# Shaping a minibinder against a YdhG-like protein

The target is a YdhG-like domain-containing protein from Eubacteriales. Its binding site is built mostly from strands and loops, with some helix, and mixes aromatic, polar and charged side chains.

Target sequence: MKSKYTLKTQPTDKDPMQVIDSIPDEKKQADAKTLLDIFEKTVGKPPVVWGEKFIGYGTCKYRCASGYSGEIYATGFSVTKRKITLHLYLDEPELQSYLKRLGKTTSGKSCVYINKLADIDTSVLAEMLGKAMSYASKLSDKDA

Starting binder, with 66 residues in three helices: SRESRKIAIALRLIQQEFGDEKYEELSDIVKKKAKEKSAKKVSAITFLYLYKNKSADELKSALKSL

Folding the sequences together gives this model.
Amino acid sequence: MKSKYTLKTQPTDKDPMQVIDSIPDEKKQADAKTLLDIFEKTVGKPPVVWGEKFIGYGTCKYRCASGYSGEIYATGFSVTKRKITLHLYLDEPELQSYLKRLGKTTSGKSCVYINKLADIDTSVLAEMLGKAMSYASKLSDKDA
Amino acid sequence: SRESRKIAIALRLIQQEFGDEKYEELSDIVKKKAKEKSAKKVSAITFLYLYKNKSADELKSALKSL
Repeated sequence: MKSKYTLKTQPTDKDPMQVIDSIPDEKKQADAKTLLDIFEKTVGKPPVVWGEKFIGYGTCKYRCASGYSGEIYATGFSVTKRKITLHLYLDEPELQSYLKRLGKTTSGKSCVYINKLADIDTSVLAEMLGKAMSYASKLSDKDA
Repeated sequence: SRESRKIAIALRLIQQEFGDEKYEELSDIVKKKAKEKSAKKVSAITFLYLYKNKSADELKSALKSL
């Protein structure tokens, strides 16, 4: 039995809309509903709830030098009371190039933070998501 | 690079497993140690601690000792 030590956050059968409807802030809830639509139309895959609050699209497989392997959603978003988080792999320079066009954001290597959807250009987001899905697929194929 | 990509995955896993507060504490250390020492070593320790269900503080200590 090799799964005794697994990550706590796993894909679930929870309804993504129920997760979004539970968001207390009405403006963030409305933004999340719009994001759900943008991601679905752009990625062409159904949303899956990971853990309690992560709305993920697609999967990529990873393998690490320590021998552990797993899957994680390729792109996605989550909403907290402070901000909306877009989950993307920004270590790729081409993806980073979208940030200037995207709008009012802050970012790390694996996420983009926004306060509200109105702060960004959603057509730029859609383009960025398409590229992000391509790079996530390459990661899944090559990592050991 | 593949090593940079593994750091990005490691950071996403830290955020999902430990939450935003611990992620903010750990992200700078992870990035600094990956650059100063080895992205391969940092990612390997991070995945090990996550899969062993170690605490965020235990991972922080391990990374600082690199």

Every structure here, and every gain, loss or tie in binding, is a computational estimate rather than a measurement. Each design adds mutations to the best binder so far, the incumbent, and is compared with it. Residues belong to the binder unless identified as the target's.

## 1. A8G, L13E and K40Q

Q: With these mutations, does the binder become less sticky toward the target?

A: Yes, it is predicted to be less sticky, so the starting binder stays. In helix 1, L13 rests against target Y62 and I72. Glutamate leaves that greasy patch to hydrogen-bond with target Y5, K8 and T9, while G8 gives up alanine's contacts with target D91 and K109, and the binder shifts. Position 40, in helix 3, is scarcely involved. Lost hydrophobic contact and a more flexible helix are both plausible causes.

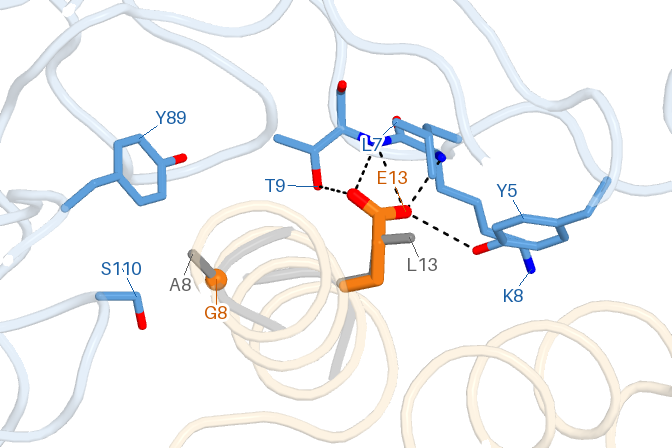
L13E and A8G near target Y5, T9 and Y89, with the old binder laid onto the new pose, old side chains gray, new ones orange and target residues blue. Throughout, dashed lines are the polar contacts of just the one model drawn; the text goes by what most predictions agree on, which may be fewer bonds.

## 2. Q16M

Q: Is it true, as my colleague thinks, that Q16M binds more poorly than the incumbent?

A: No, predicted binding is comparable, and Q16 stays. Methionine preserves this helix 1 position's contacts with target T9 and F54 and also reaches target I72 and Y73. The extra nonpolar contact brings no clear benefit.

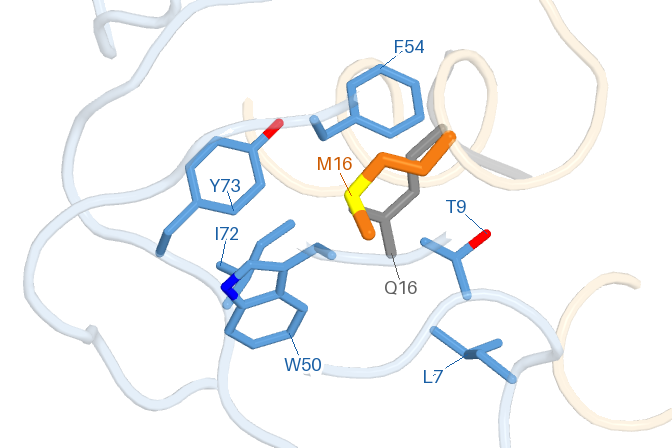
Q16M beside target T9, F54, I72 and Y73.

## 3. R2K, Q16R and D20L

Q: What is the predicted consequence for binding?

A: Decline, and a large one. In the incumbent, helix 1 residue R2 hydrogen-bonds to the backbone of target K142, Q16 lies against target T9 and F54, and D20 in helix 2 only grazes the surface. The mutant cannot be placed reliably, so its contacts offer no explanation. Arginine may fit poorly at position 16, but that is a guess.

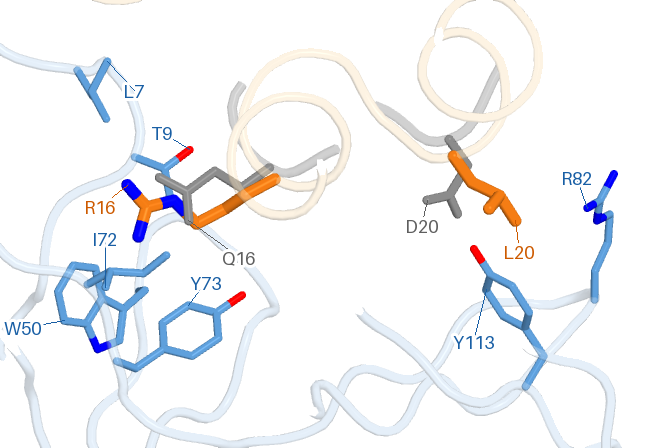
Q16R and D20L with target T9, I72, Y73 and Y113.

## 4. I7L and E17K

Q: Does this design bind more tightly than the incumbent?

A: No, predicted binding is far weaker. In helix 1, I7 touches target K109, while E17 hydrogen-bonds to target T9 and the backbone of target K8 and T9. No dependable pose emerges for the mutant. A carboxylate can accept hydrogen bonds from backbone amides and lysine's side chain cannot, making E17K the likelier, though unproven, cause.

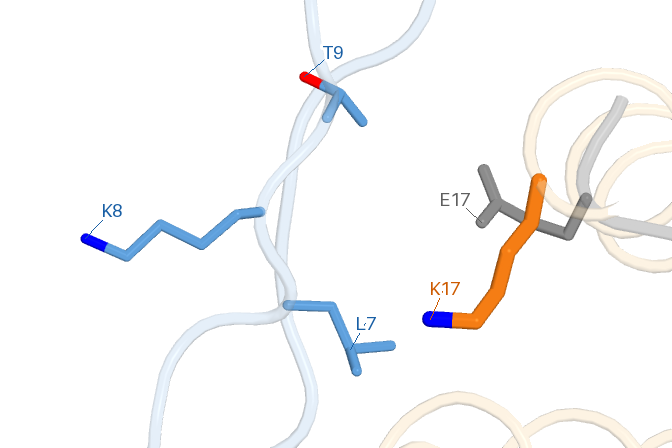
E17K beside target L7, K8 and T9.

## 5. R12V and Y51D

Q: Does this pair make the binder less sticky?

A: Yes, modelled stickiness drops. R12 reaches from helix 1 among target I72, Y73, H87 and Y89, hydrogen-bonding to the Y89 side chain and the backbone of target Y73 and A74. Valine keeps only nonpolar contact with target I72 and Y89. In helix 3, Y51 spans target T6, L7, Y62 and Y68, whereas aspartate reaches only the last. Both replacements seem too short, though their effects cannot be separated.

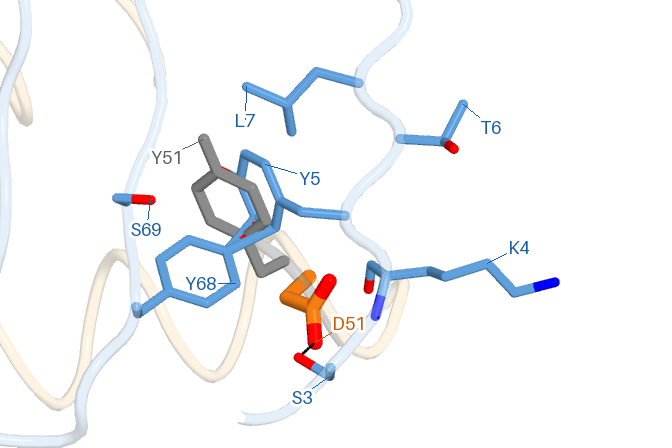
Y51D near target T6, L7, Y68 and S69.

## 6. K6M, E24D and A44P

Q: My colleague expects poorer binding here. Do the predictions agree?

A: Yes, predicted binding is much poorer. In helix 1, M6 trades lysine's hydrogen bond to the backbone of target R63 for contact with target C64. In helix 2, the shorter D24 loses a hydrogen bond to target Y113. P44 also meets target C64, while F47 loses its hold on target Y62 and C64, suggesting that proline disturbs helix 3.

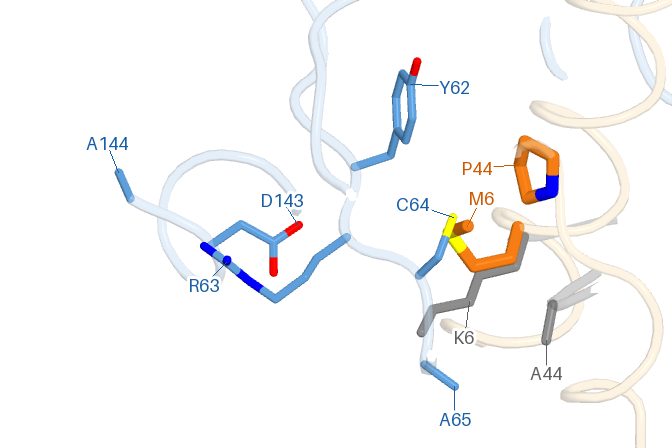
K6M and A44P around target Y62, R63 and C64.

## 7. D20E

Q: What verdict describes the computed effect on binding?

A: Improvement, making this the new incumbent. D20 in helix 2 merely brushes target K53 and T80, but glutamate leans against target Y113 and hydrogen-bonds to it. The charge is unchanged, so the extra methylene's reach probably explains the gain. Elsewhere, K52 picks up contact with target Y5.

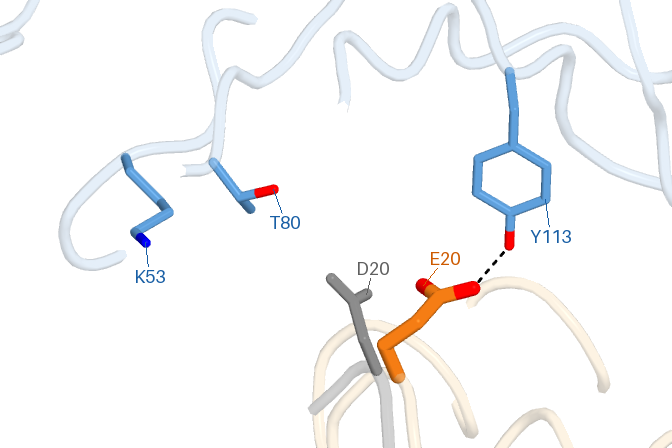
D20E with target K53, T80 and Y113.

## 8. K6L, L11Y and D28N

Q: Does this trio grip the target more tightly than the incumbent?

A: Yes, it is predicted to bind more tightly, and all three mutations carry forward. In helix 1, L6 settles against target C64, which lysine only skimmed, and Y11 takes over leucine's contact with target K109. In helix 2, N28 hydrogen-bonds to that same lysine, where aspartate had no lasting contact, and Y23 gains hydrogen bonds to the backbone of target K109 and S110. A fuller grip on this loop may help, but no single mutation can claim the credit.

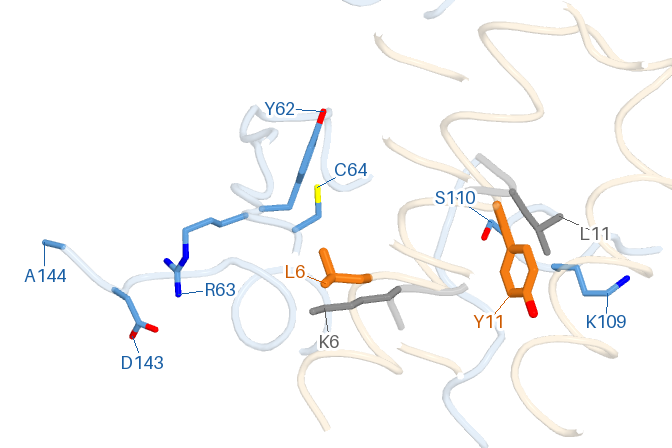
K6L and L11Y with target R63, C64, K109 and S110.

## 9. N28H and F47L

Q: Is the binder less sticky with these mutations?

A: No, it is modelled as equally sticky, so the incumbent stands. H28 loses the hydrogen bond to target K109, while L47 in helix 3 keeps phenylalanine's contacts with target Y62 and C64. That hydrogen bond appears dispensable, and a smaller hydrophobic residue seems adequate at 47.

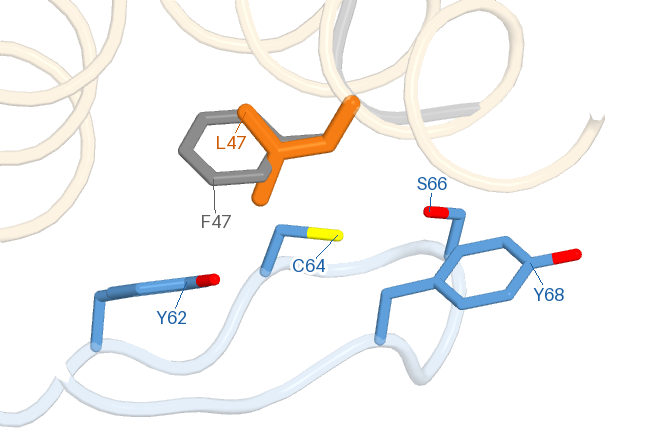
F47L beside target Y62, C64 and Y68.

## 10. A8P and E21D

Q: Does this design bind more poorly, as my colleague suspects?

A: No, it is predicted to bind more strongly and becomes the incumbent. P8 keeps alanine's backbone hydrogen bond to target S110 and nestles against target Y89, D91 and L139. Proline often strains a helix, but here its ring apparently fills useful space. Position 21 in helix 2 has no lasting target contact before or after, so A8P is the likelier contributor, although it is not tested alone.

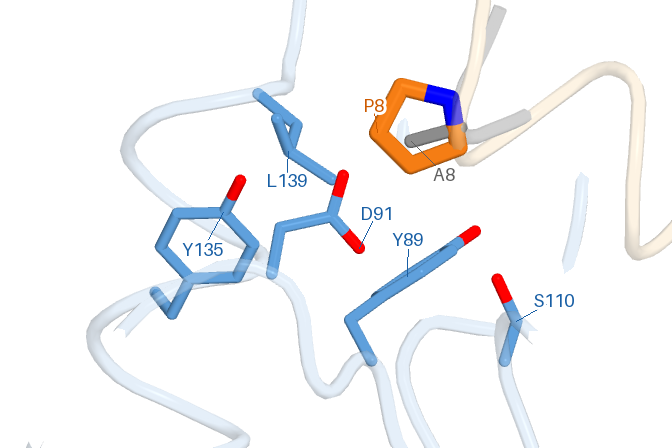
A8P among target Y89, D91, S110 and L139.

## 11. A10S and L50I

Q: What change in binding is predicted?

A: None, and neither mutation is kept. Position 10 in helix 1 makes no sustained target contact as alanine or serine, and position 50 in helix 3 only grazes target L7 as leucine or isoleucine. Such mild changes probably matter little away from the main contacts.

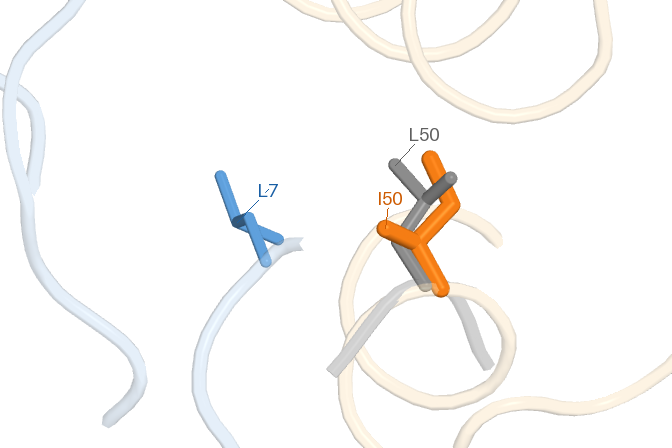
L50I near target L7.

## 12. L48R

Q: Does L48R bind more tightly than the incumbent?

A: No, computed binding is essentially unchanged, and L48 stays. Both side chains reach from helix 3 to lie against target Y68. Arginine's hydrocarbon stem can plausibly stand in for leucine, while its charge finds no partner on the target.

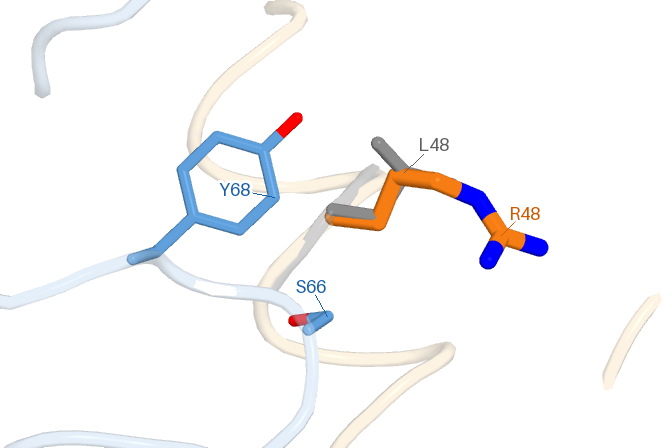
L48R beside target S66 and Y68.

## 13. S27T

Q: Does S27T cost the binder any stickiness?

A: No, it is predicted to be just as sticky, and S27 remains. Serine and threonine each offer a hydroxyl from helix 2, and both touch and hydrogen-bond to target K109. E24 gains a salt bridge to that lysine, without evident benefit.

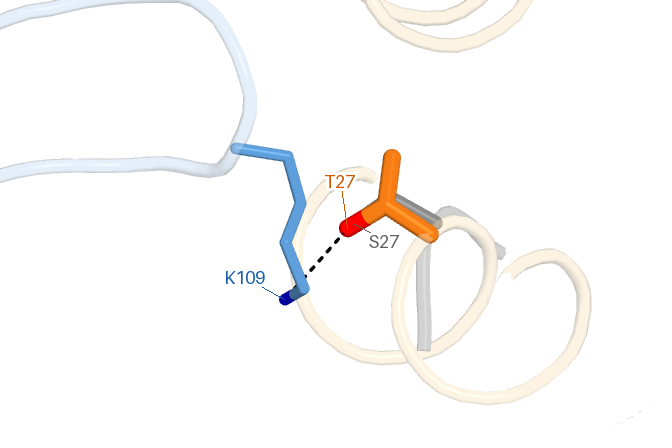
S27T beside target K109.

## 14. P8V, S27T and K52E

Q: My colleague thinks this combination binds more poorly. Is that so?

A: No, modelled binding is comparable, and the incumbent holds. V8 still touches target Y89 and L139, but gives up target D91 and S110. T27 again holds target K109, and E52 in helix 3 exchanges contact with target Y5 for a hydrogen bond to target Y68. Compact nonpolar bulk at position 8 may matter more than proline itself.

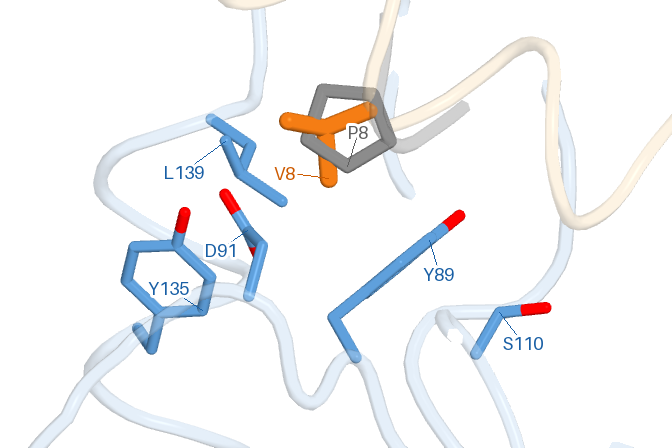
P8V among target Y89, D91, S110 and L139.

## 15. Y11T and Y51H

Q: Which word sums up the predicted effect on binding?

A: Decline, by a wide margin. T11 hydrogen-bonds to target S110 but no longer lies against target K109, and Y23 loses contact with target C111. H51 retains target L7, Y62 and Y68 while losing target T6 and S69. Both side chains shrink, so reduced coverage of the target is a reasonable explanation.

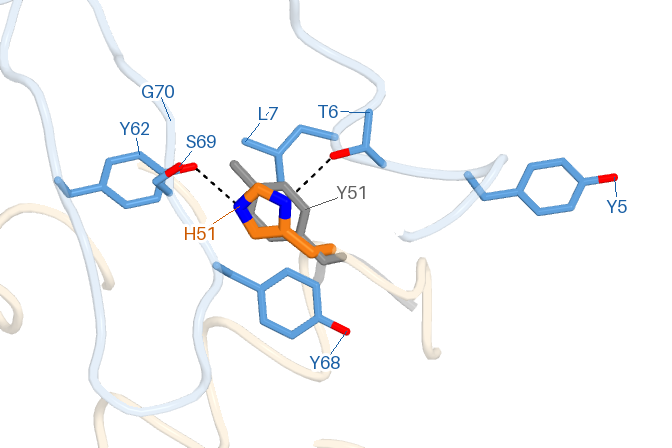
Y51H with target T6, L7, Y62, Y68 and S69.

## 16. Y11E, K40E and K52P

Q: Is binding tighter with these mutations than in the incumbent?

A: No, it is predicted to be much weaker. E11 touches target K109 without forming a salt bridge, and Y23 loses its hydrogen bonds to that loop. In helix 3, E40 drops lysine's contact with target A65, while P52 keeps target Y5 and adds target L7. A loosened loop grip or helix strain from proline could be responsible.

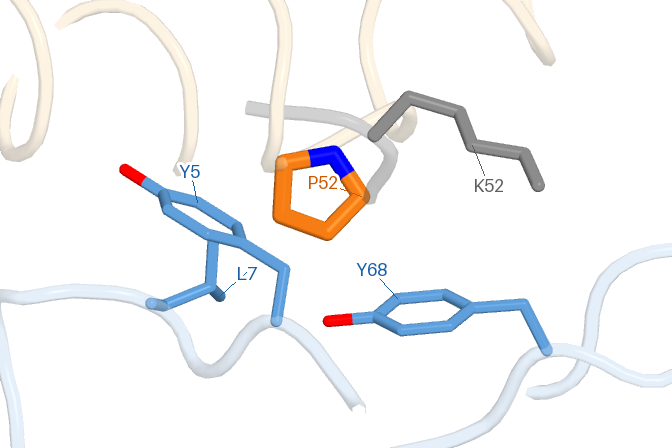
K52P near target Y5, L7 and Y68, with the old binder laid onto the new pose.

## 17. E20D, L48A and Y51H

Q: Do these mutations leave the binder less sticky?

A: No, predicted stickiness is about equal, and the incumbent stays. D20 gives up target Y113 but forms a salt bridge with target K83, which may compensate. A48 still touches target Y68. H51 loses its bond to target S69 but keeps most of tyrosine's neighbors and hydrogen-bonds to target T6. Histidine's acceptability here points toward Y11T as the trouble in design 15, although the accompanying mutations differ.

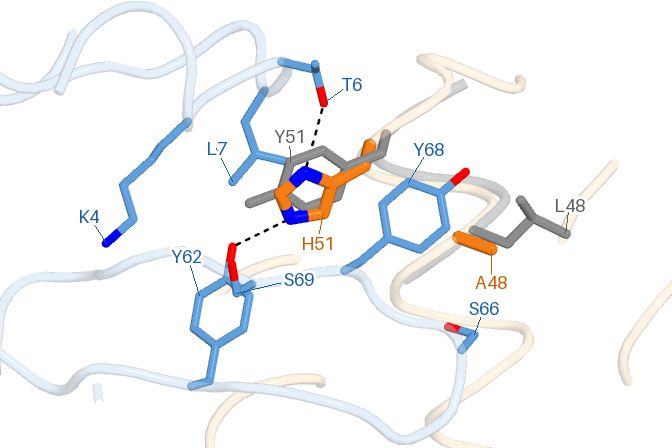
Y51H and L48A with target T6, L7, Y62 and Y68.

## What this target wants

The overall best is design 10, carrying K6L, A8P, L11Y, D20E, E21D and D28N. It is predicted to bind far better than the starting binder, with a confidently modelled interface.

Final sequence: SRESRLIPIAYRLIQQEFGEDKYEELSNIVKKKAKEKSAKKVSAITFLYLYKNKSADELKSALKSL

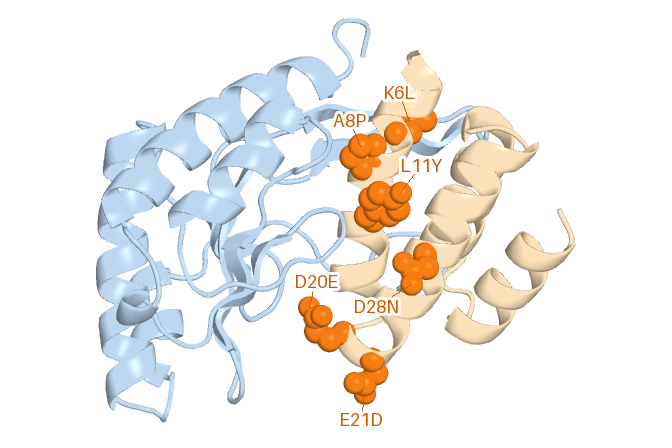
The final complex, with the target pale blue, the binder pale orange and side chains that differ from the start as orange spheres.

Along helix 1, the predictions favor a compact nonpolar residue at 8 against target Y89 and L139, and leucines at 6 and 13 against target C64 and Y62, respectively. They also favor keeping R12 and E17, whose charged tips hydrogen-bond to the target's backbone.

Around target K109, the preferred arrangement has a large tyrosine at 11, backbone-binding Y23 and a small hydroxyl side chain at 27. Glutamate at 20, reaching target Y113, is the only predicted gain traced to a lone mutation. In helix 3, a hydrophobic residue at 47 and an aromatic ring at 51 suit the patch around target Y62 and Y68, while position 48 is permissive.

The predictions argue against glycine at 8, threonine or glutamate at 11, shortening R12, charge at 13 or 16, reversing the charge at 17, aspartate at 51 and proline in helix 3. Each of those warnings comes from a design with several mutations, so the individual blame remains an inference.